The starting design was a 65-residue helical minibinder, set against an acetyltransferase (GNAT) domain-containing protein from Alphaproteobacteria. All the structures here were computed, and each binding verdict is a prediction from a modeled interface, not a measurement.

Target sequence: MDQPNYRIEPQTPPLGDFLRLRKITGLTVYSEEAAQEGLKGTIAAATVYYGEQVVGIGRLVGDGGCVFVICDIAVDPVHQGNGLGKAIMASLMDYVQNNLKSKAYVMIIADLPANKLYEQFGFEATAPDSIGMAYRVP

Starting binder: SLKEIAAKFTEEELLEMAKKAEEKGDYKEYYFAAELLRIKRGAPNNPDDFSLTAETRAMALAYLQ

Co-folded model of the target and the binder:
């Protein structure tokens, strides 16, 4: 069995890698100032390395007690197809299961078809009782 | 075909091509290398990866143009 060259660390991604991965995966590109402030609010994170290069990220943010969001899941296009999205989710959910209080509410806005990945970890659509809604500040 | 082109390179060669393409800002070549790598890995049928389809990757490319 070939040894995989990927390493996943439960650490906040460096600012430059955070911005790069969002850009190359087609997610909103935040200002450097907004990203720098936003990363300070990280409750838990997963950062995937290929050698010294960051090639995958994911974050858990929230109020620390009751309401949390999984966000910023991104895998470098040239490293996709190797199970990294699942590894990132497993790392974040390990934190959730070991550290969050009973009844904490963890949400994700799933870009289709990523809902199929998140369902493997127990996430469910909230329909028909509710729907997710989003607002992008102009 | 893309399968025939992908077969001409190793994964390591494609990763190096992608690295050089990104260094010079050639995102067309970068995403082409990424597509060849996904073909070599069989990634379109892997439910365990975040970016599972060519459609999703095409949408990501559209945002970068």
């Amino acid at each position: 069995m070939d040894q995989p060259n990927y390493r996943i660390e439960p650490q906040t991604p460096p600012l430059g890698d955070f911005l790069r991965l969002r850009k190359i995966t087609g997610l909103t590109v935040y200002s450097e100032e907004a990203a720098q402030e936003g990363l300070k609010g990280t409750i838990a994170a997963a950062t995937v390395y290929y050698g010294e290069q960051v090639v995958g990220i994911g974050r858990l943010v929230g109020d620390g007690g009751c309401v949390f969001v999984i966000c910023d899941i991104a895998v470098d296009p040239v490293h996709q197809g190797n199970g990294l999205g699942k590894a990132i989710m497993a790392s974040l959910m390990d934190y959730v299961q070991n550290n969050l209080k009973s009844k904490a509410y963890v949400m994700i806005i799933a870009d289709l078809p990523a809902n199929k990945l998140y369902e493997q970890f127990g996430f469910e659509a909230t329909a028909p009782d509710s729907i997710g809604m989003a607002y992008r500040v102009p | 075909s893309l399968k025939e082109i992908a077969a001409k390179f190793t994964e390591e060669e494609l990763l190096e091509m992608a690295k050089k393409a990104e260094e010079k800002g050639d995102y067309k070549e970068y995403y082409f290398a990424a597509e060849l790598l996904r073909i070599k890995r069989g990634a379109p049928n892997n439910p365990d990866d975040f970016s599972l389809t060519a459609e999703t990757r095409a949408m990501a490319l559209a945002y970068l143009q």

The binder's second and third helices gathered Leu15, Ala18, Tyr30, Ala34 and Leu37 around the target's Val78, and binder Glu22 formed a salt bridge with target Arg20. Binder Arg41 and Asp49 hydrogen-bonded to the backbone of the target stretch running from Val78 into a glycine-rich loop. Next door, binder Phe50 lay among target Ile73, Gly85, Ala114 and Leu117. Each variant was built on, and compared with, the best design so far, which I'll call the template.

The first variant was Ser51→Tyr, at a binder loop position that only grazed target Gln80. Predicted binding improved, and this became the template. The tyrosine lightly touched target Ile73, Val75 and Gln80. A large ring may cover that partly greasy surface better than serine, though such faint contacts explain little.

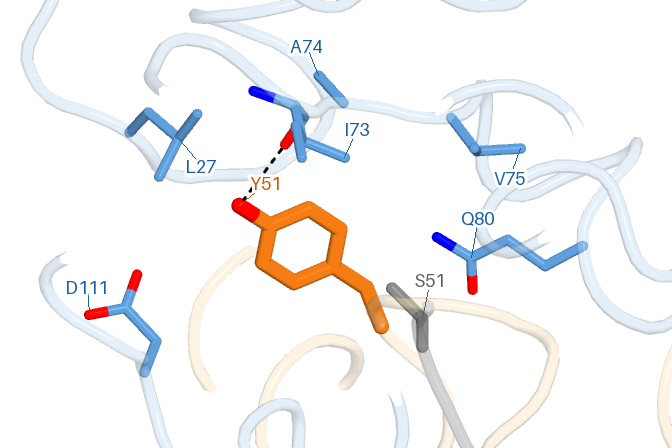
Ser51→Tyr near target Ile73, Val75 and Gln80, with the old side chain gray, the new one orange and target residues blue. Only one of the repeated predictions is pictured each time, with dashes for its possible hydrogen bonds; the description keeps to bonds found in a majority of the models.

Next came Lys3→Ser, Pro47→Asp and Thr56→Gln. Lys3 in the first helix and Thr56 in the fourth had no lasting target contact, while Pro47 in the loop brushed target Lys116, Leu117 and Gln120. Edited this way, the binder was expected to bind more strongly, and all three swaps were kept. Ser3 made no contact, but Asp47 rested against target Lys116 and hydrogen-bonded through its backbone to Gln120. Gln56 reached the backbone of target Ile24 and Thr25, and binder Asp49 added bonds to the backbone of target Leu84 and Gly85. An acid beside a lysine and a longer polar side chain both make sense, but the credit can't be divided.

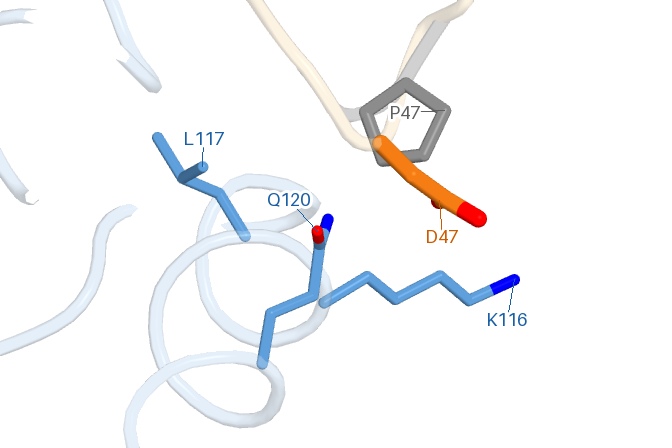
Pro47→Asp beside target Lys116, Leu117 and Gln120.

Ala18→Arg, Asp47→Asn and Asp48→Glu went in together. Ala18 had sat against target Val78, Asp47 against Lys116 and Gln120, and Asp48 had held target Lys86 by a backbone bond and a salt bridge while also bonding to Gln120. The binder now bound far less readily in the prediction. No reliable pose emerged, so there were no new contacts to read. Arginine in an alanine-sized space is my main suspect, but that is a guess.

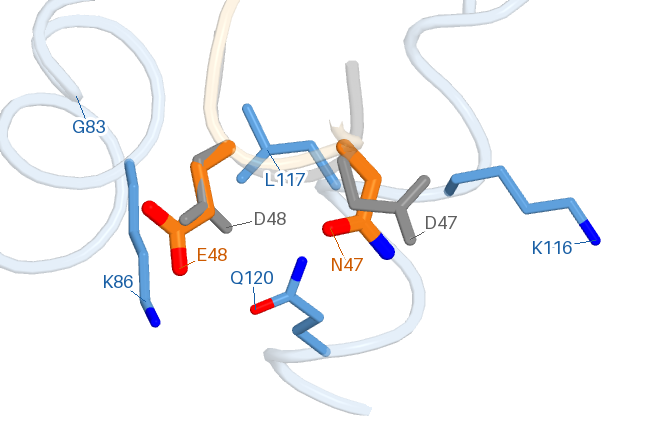
Asp48→Glu and Asp47→Asn with target Lys86, Lys116 and Gln120.

Another variant combined Asp47→Pro, Phe50→Pro and Gln56→Glu. These replaced the acid beside target Lys116, the ring nestled among target Ile73, Val75, Gly85, Ala114 and Leu117, and the amide bonded to the target's Ile24 and Thr25. Computed binding fell sharply. Pro50 touched only target Pro113, Ala114 and Leu117, Pro47 barely met the target, and Glu56 lost the backbone bonds. Proline probably couldn't fill the pocket, and glutamate has no side-chain NH to offer a carbonyl.

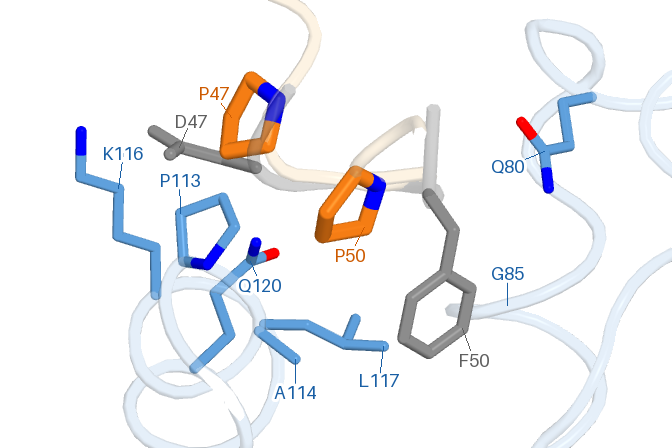
Phe50→Pro and Asp47→Pro near target Pro113, Ala114, Lys116 and Leu117.

Leu15→Gln, Ala34→Ile and Arg38→Gln moved the action to the helices. Leu15 had leaned on target Tyr50 and Val78, Ala34 on Pro77 and Val78, and Arg38 had no stable partner in this template. This version was predicted to bind much less strongly. Gln15 kept only Val78, Ile34 kept both neighbors, and Gln38 found none. Binder Tyr30 lost target Asp76 and Val78, and binder Tyr31 lost Pro77, suggesting that added bulk at 34 or polarity at 15 had unseated the helices.

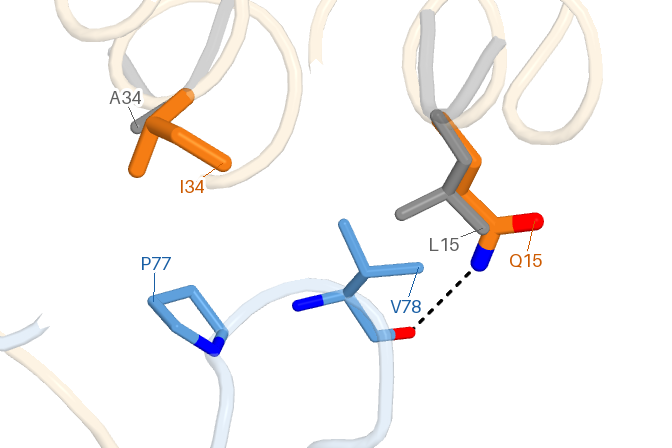
Ala34→Ile and Leu15→Gln around target Pro77 and Val78, with the old binder overlaid on the new pose.

Then came Asp47→His, Asp49→Asn and Gln56→Asp. Asp47 and Gln56 had the partners already described, and Asp49 was bonded to the target backbone from Gly81 through Gly85. The modeled binder took to the target far less readily. His47 still lay against target Lys116 and Gln120, but Asp56 had no steady contact, and Asn49 merely rested on Gln80, its backbone bonds gone. Loops like this one typically present inward-facing NH groups that cradle an anion, so a neutral amide was probably a poor stand-in for the carboxylate.

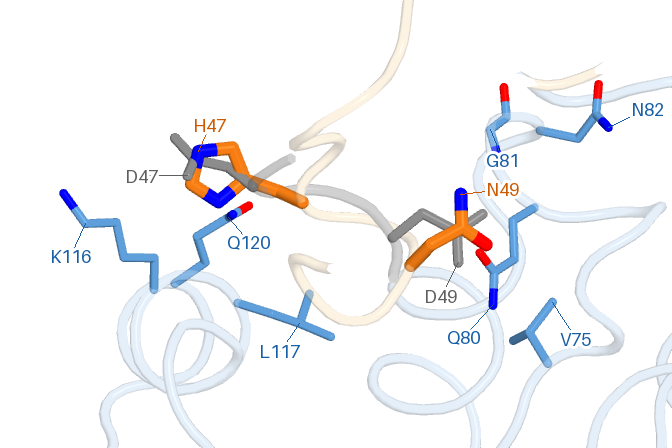
Asp49→Asn and Asp47→His with target Gln80, Gly81, Asn82, Lys116 and Gln120.

Glu22→Val, Arg41→Lys and Tyr51→Pro changed three separate spots. Glu22 had paired with target Arg20, Arg41 had bonded to the backbone of target Val78 and Gln80, and Tyr51 had by now settled against target Pro113. Predicted binding was greatly reduced. The model couldn't place the binder with any confidence. Losing the salt bridge, shortening the arginine and constraining the loop could each have contributed.

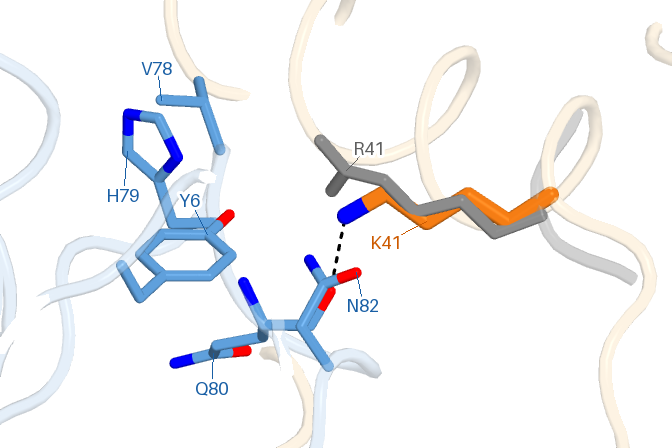
Arg41→Lys near target Val78, His79, Gln80 and Asn82.

Lys24→Ser, Glu35→Met and Asn46→Asp sat in the binder's second helix, third helix and loop, and none of the old residues touched the target consistently. With these swaps the binder was expected to bind more strongly, and it became the template. Only Asp46 came near the target, skimming Gly81 and Gly83. Binder Arg38 picked up target Gly81 and Arg41 picked up His79, while Asp48 lost its salt bridge to target Lys86. Another acid near that loop may have helped, but the contacts offer no clear explanation.

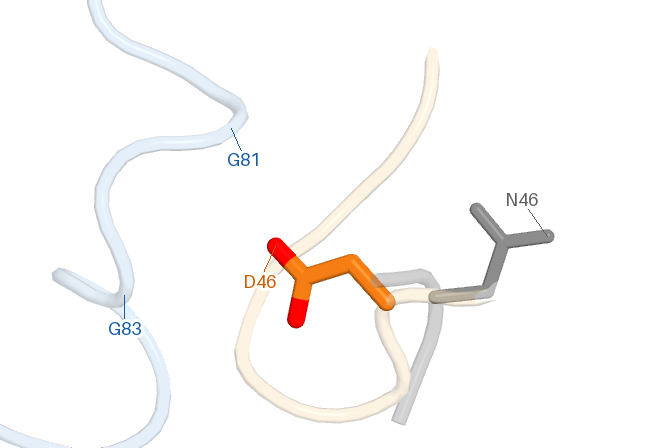
Asn46→Asp beside target Gly81 and Gly83.

Lys19→Glu, Lys28→Arg and Pro44→Glu likewise replaced helix and loop residues with no regular target partner. The binder was predicted to bind about as before, and the template stayed. The new side chains made no lasting contacts either, which probably explains why the added negative charge mattered so little.

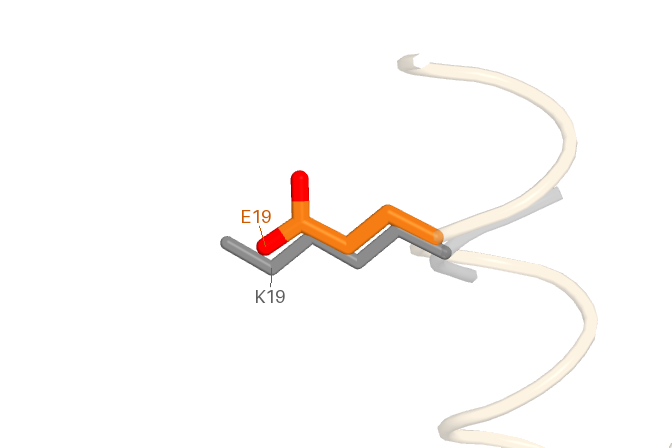
Lys19→Glu, with no target residue close enough to be drawn.

The next set was Leu15→Trp, Arg41→Lys and Tyr51→Phe. Leu15 had touched target Tyr50, Val78 and His79, Arg41 had bonded to the Val78 and Gln80 backbone, and Tyr51 had rested on target Pro113. Modeled binding dropped steeply. Phe51 kept its contact, but Trp15 lost Tyr50, and binder Ala18 came away from target Val78. Lys41 traded the backbone bonds for one to target Asn82. Tryptophan may have been too bulky, and lysine's single amine probably couldn't bridge what arginine's broad head had.

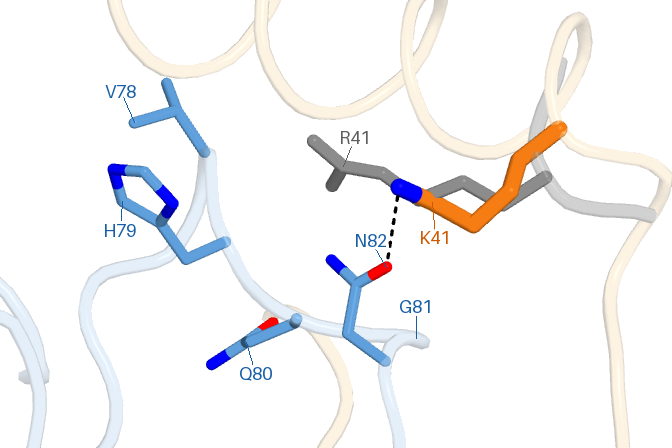
Arg41→Lys against the target stretch from Val78 to Asn82.

Arg38→Leu, Arg41→Asn and Asp48→Glu followed. Arg38 had lain on target Gly81, Arg41 had held its usual backbone sites, and Asp48 had engaged target Lys86 and Gln120. This binder was expected to bind far less strongly. Leu38 rested on target Gln80, Asn41 hardly reached the target, and Glu48 had no steady contact. The neighboring Asp47 and Asp49 lost contacts too. Since glutamate preserves the charge, any harm at 48 more likely came from geometry.

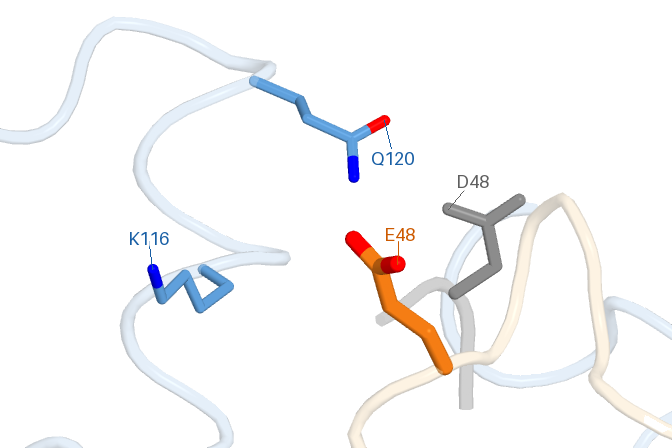
Asp48→Glu near target Lys116 and Gln120, with the old binder overlaid on the new pose.

Binder swaps Lys20→Glu, Pro44→Glu and Asn45→Asp put acids at a helix position and two loop positions that had no persistent target contact. In the prediction the binder bound about as readily as before, so the swaps weren't kept. None of the acids found a partner, suggesting that negative charge needs a specific site to be useful here.

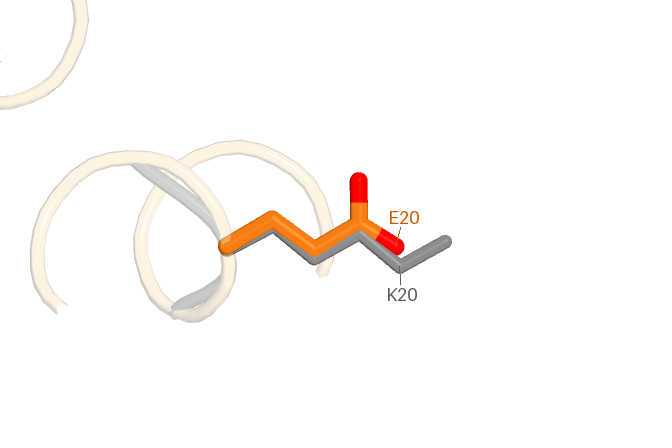
Lys20→Glu on the binder, with no target residue near enough to show.

Ala18→Thr was tried alone, where the second helix met target Val78. Predicted binding was much reduced. Thr18 still touched Val78, but binder Leu15 lost it, Arg41 lost its contact with target His79, and Asp49 lost its contact with Gln80. Apparently even a small branched side chain was enough to disturb the close fit, which also squares with the earlier arginine variant.

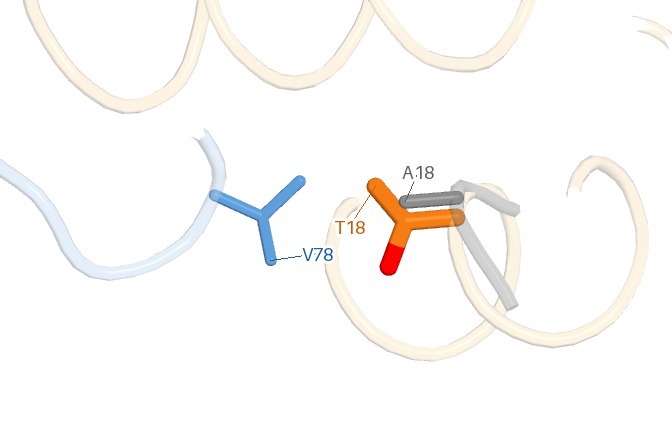
Ala18→Thr next to target Val78.

Leu37→Met, Arg38→Gln and Phe50→Leu replaced side chains lying on target Val78, on Gly81 and in the pocket by Ile73, respectively. The result was expected to bind much more weakly. Gln38 gained a hydrogen bond to target Gln80, but Met37 barely reached Val78. Leu50 kept target Val75, Gly85 and Leu117 while losing Ile73 and Ala114, and binder Asp48 let go of target Lys86. As with proline, the smaller residue at 50 seemed to underfill the pocket, though neither was tested alone.

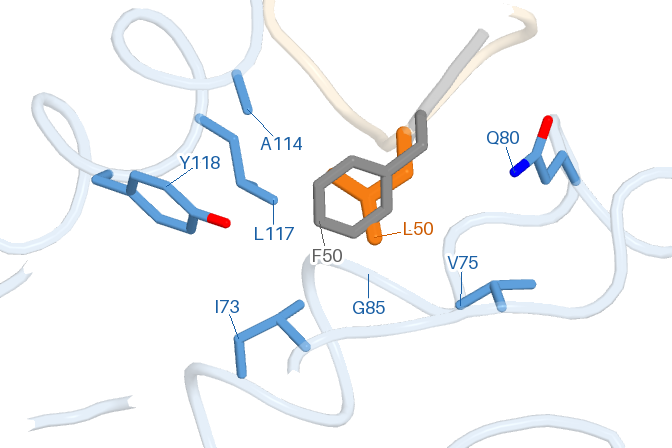
Phe50→Leu among target Ile73, Val75, Gly85, Ala114 and Leu117.

Arg38→Asn, Arg41→Leu and Tyr51→Asn changed the residues contacting target Gly81, the Val78 and Gln80 backbone, and Pro113. The modeled binder now bound less readily. Both asparagines only skimmed target Gln80. Leu41 lay against target Gly81 and Asn82, but its side chain can't hydrogen-bond, which likely accounted for part of the loss.

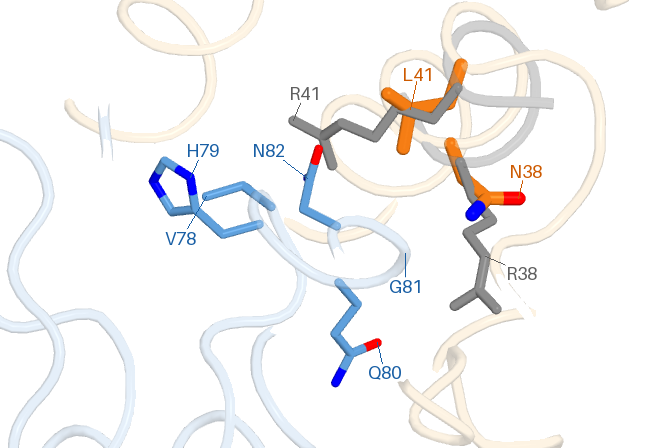
Arg41→Leu and Arg38→Asn along target Val78 to Asn82.

Arg41→Gln was made by itself, replacing the third-helix side chain that bonded to the backbone of target Val78 and Gln80 and touched His79 and Asn82. Computed binding went down. Gln41 only brushed target Gln80, Gly81 and Asn82. This isolated the arginine's contribution, and together with the lysine, asparagine and leucine variants it suggested that both reach and a head with several hydrogen-bond donors mattered.

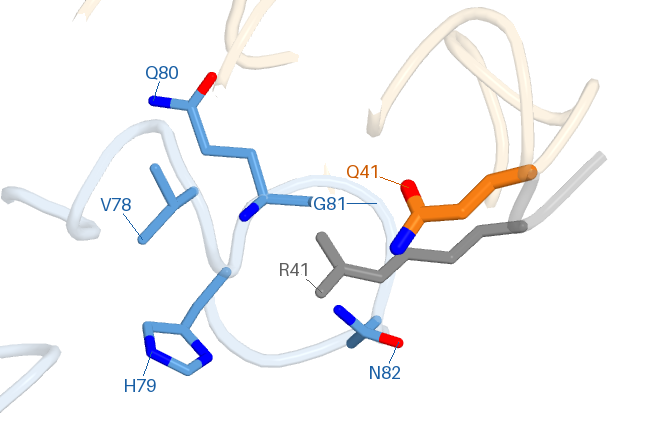
Arg41→Gln beside target Val78, His79, Gln80 and Asn82.

Ile39→Glu, Pro44→Asn and Leu52→Phe changed two residues with no steady target contact, plus a loop leucine resting on target Pro77. This binder was predicted to bind far less strongly. Glu39 and Asn44 made no contacts, Phe52 barely met target Pro77 and Gln80, and binder Asp47 lost target Lys116 and Gln120. Position 44 had tolerated glutamate, so I suspect the ring at 52 or the new charge at 39 shifted the loop.

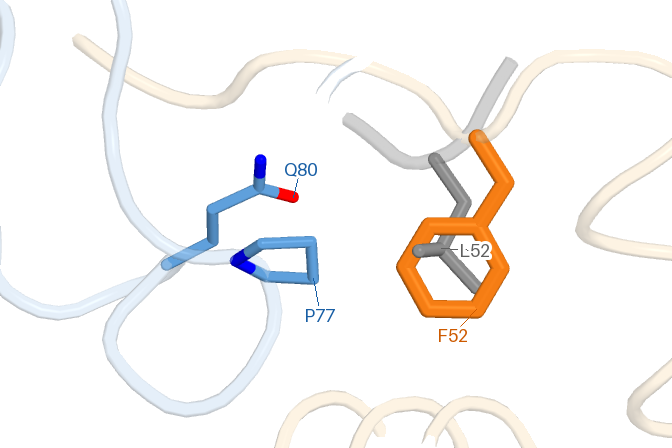
Leu52→Phe near target Pro77 and Gln80.

The best design overall was the template formed by the eighth variant, carrying Lys3→Ser, Lys24→Ser, Glu35→Met, Asn46→Asp, Pro47→Asp, Ser51→Tyr and Thr56→Gln. It was predicted to bind far better than the starting design, with a confidently modeled interface.

Final binder: SLSEIAAKFTEEELLEMAKKAEESGDYKEYYFAAMLLRIKRGAPNDDDDFYLTAEQRAMALAYLQ

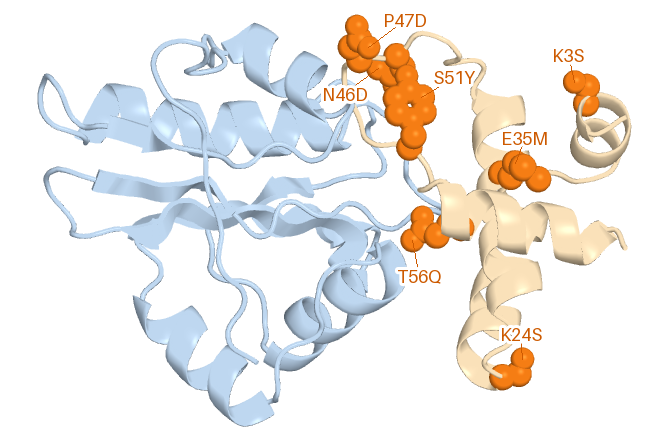
The final complex, with the target pale blue, the binder pale orange and side chains that differ from the start as orange spheres.

For this target, the predictions favored a snug nonpolar cup around its Pro77 and Val78, made from binder Leu15, Tyr30, Leu37 and Leu52 with small alanines at 18 and 34. They favored arginine at 41 for the backbone of target Val78 and Gln80, aspartate at 49 for the glycine-rich loop, and phenylalanine at 50 for the pocket between target Ile73 and Leu117. Around that core, the preferred designs had aspartates at 47 and 48 facing target Lys116, Gln120 and Lys86, tyrosine at 51 by target Pro113, glutamate at 22 for target Arg20, and glutamine at 56 for the backbone of target Ile24 and Thr25.

The clearest things to avoid were enlarging Ala18 and giving up Arg41, since each was tested alone. Neutralizing Asp49, lengthening Asp48, shrinking Phe50 or putting an acid at 56 also looked unfavorable, though only in combination with other swaps. Adding acids away from the interface brought no predicted gain.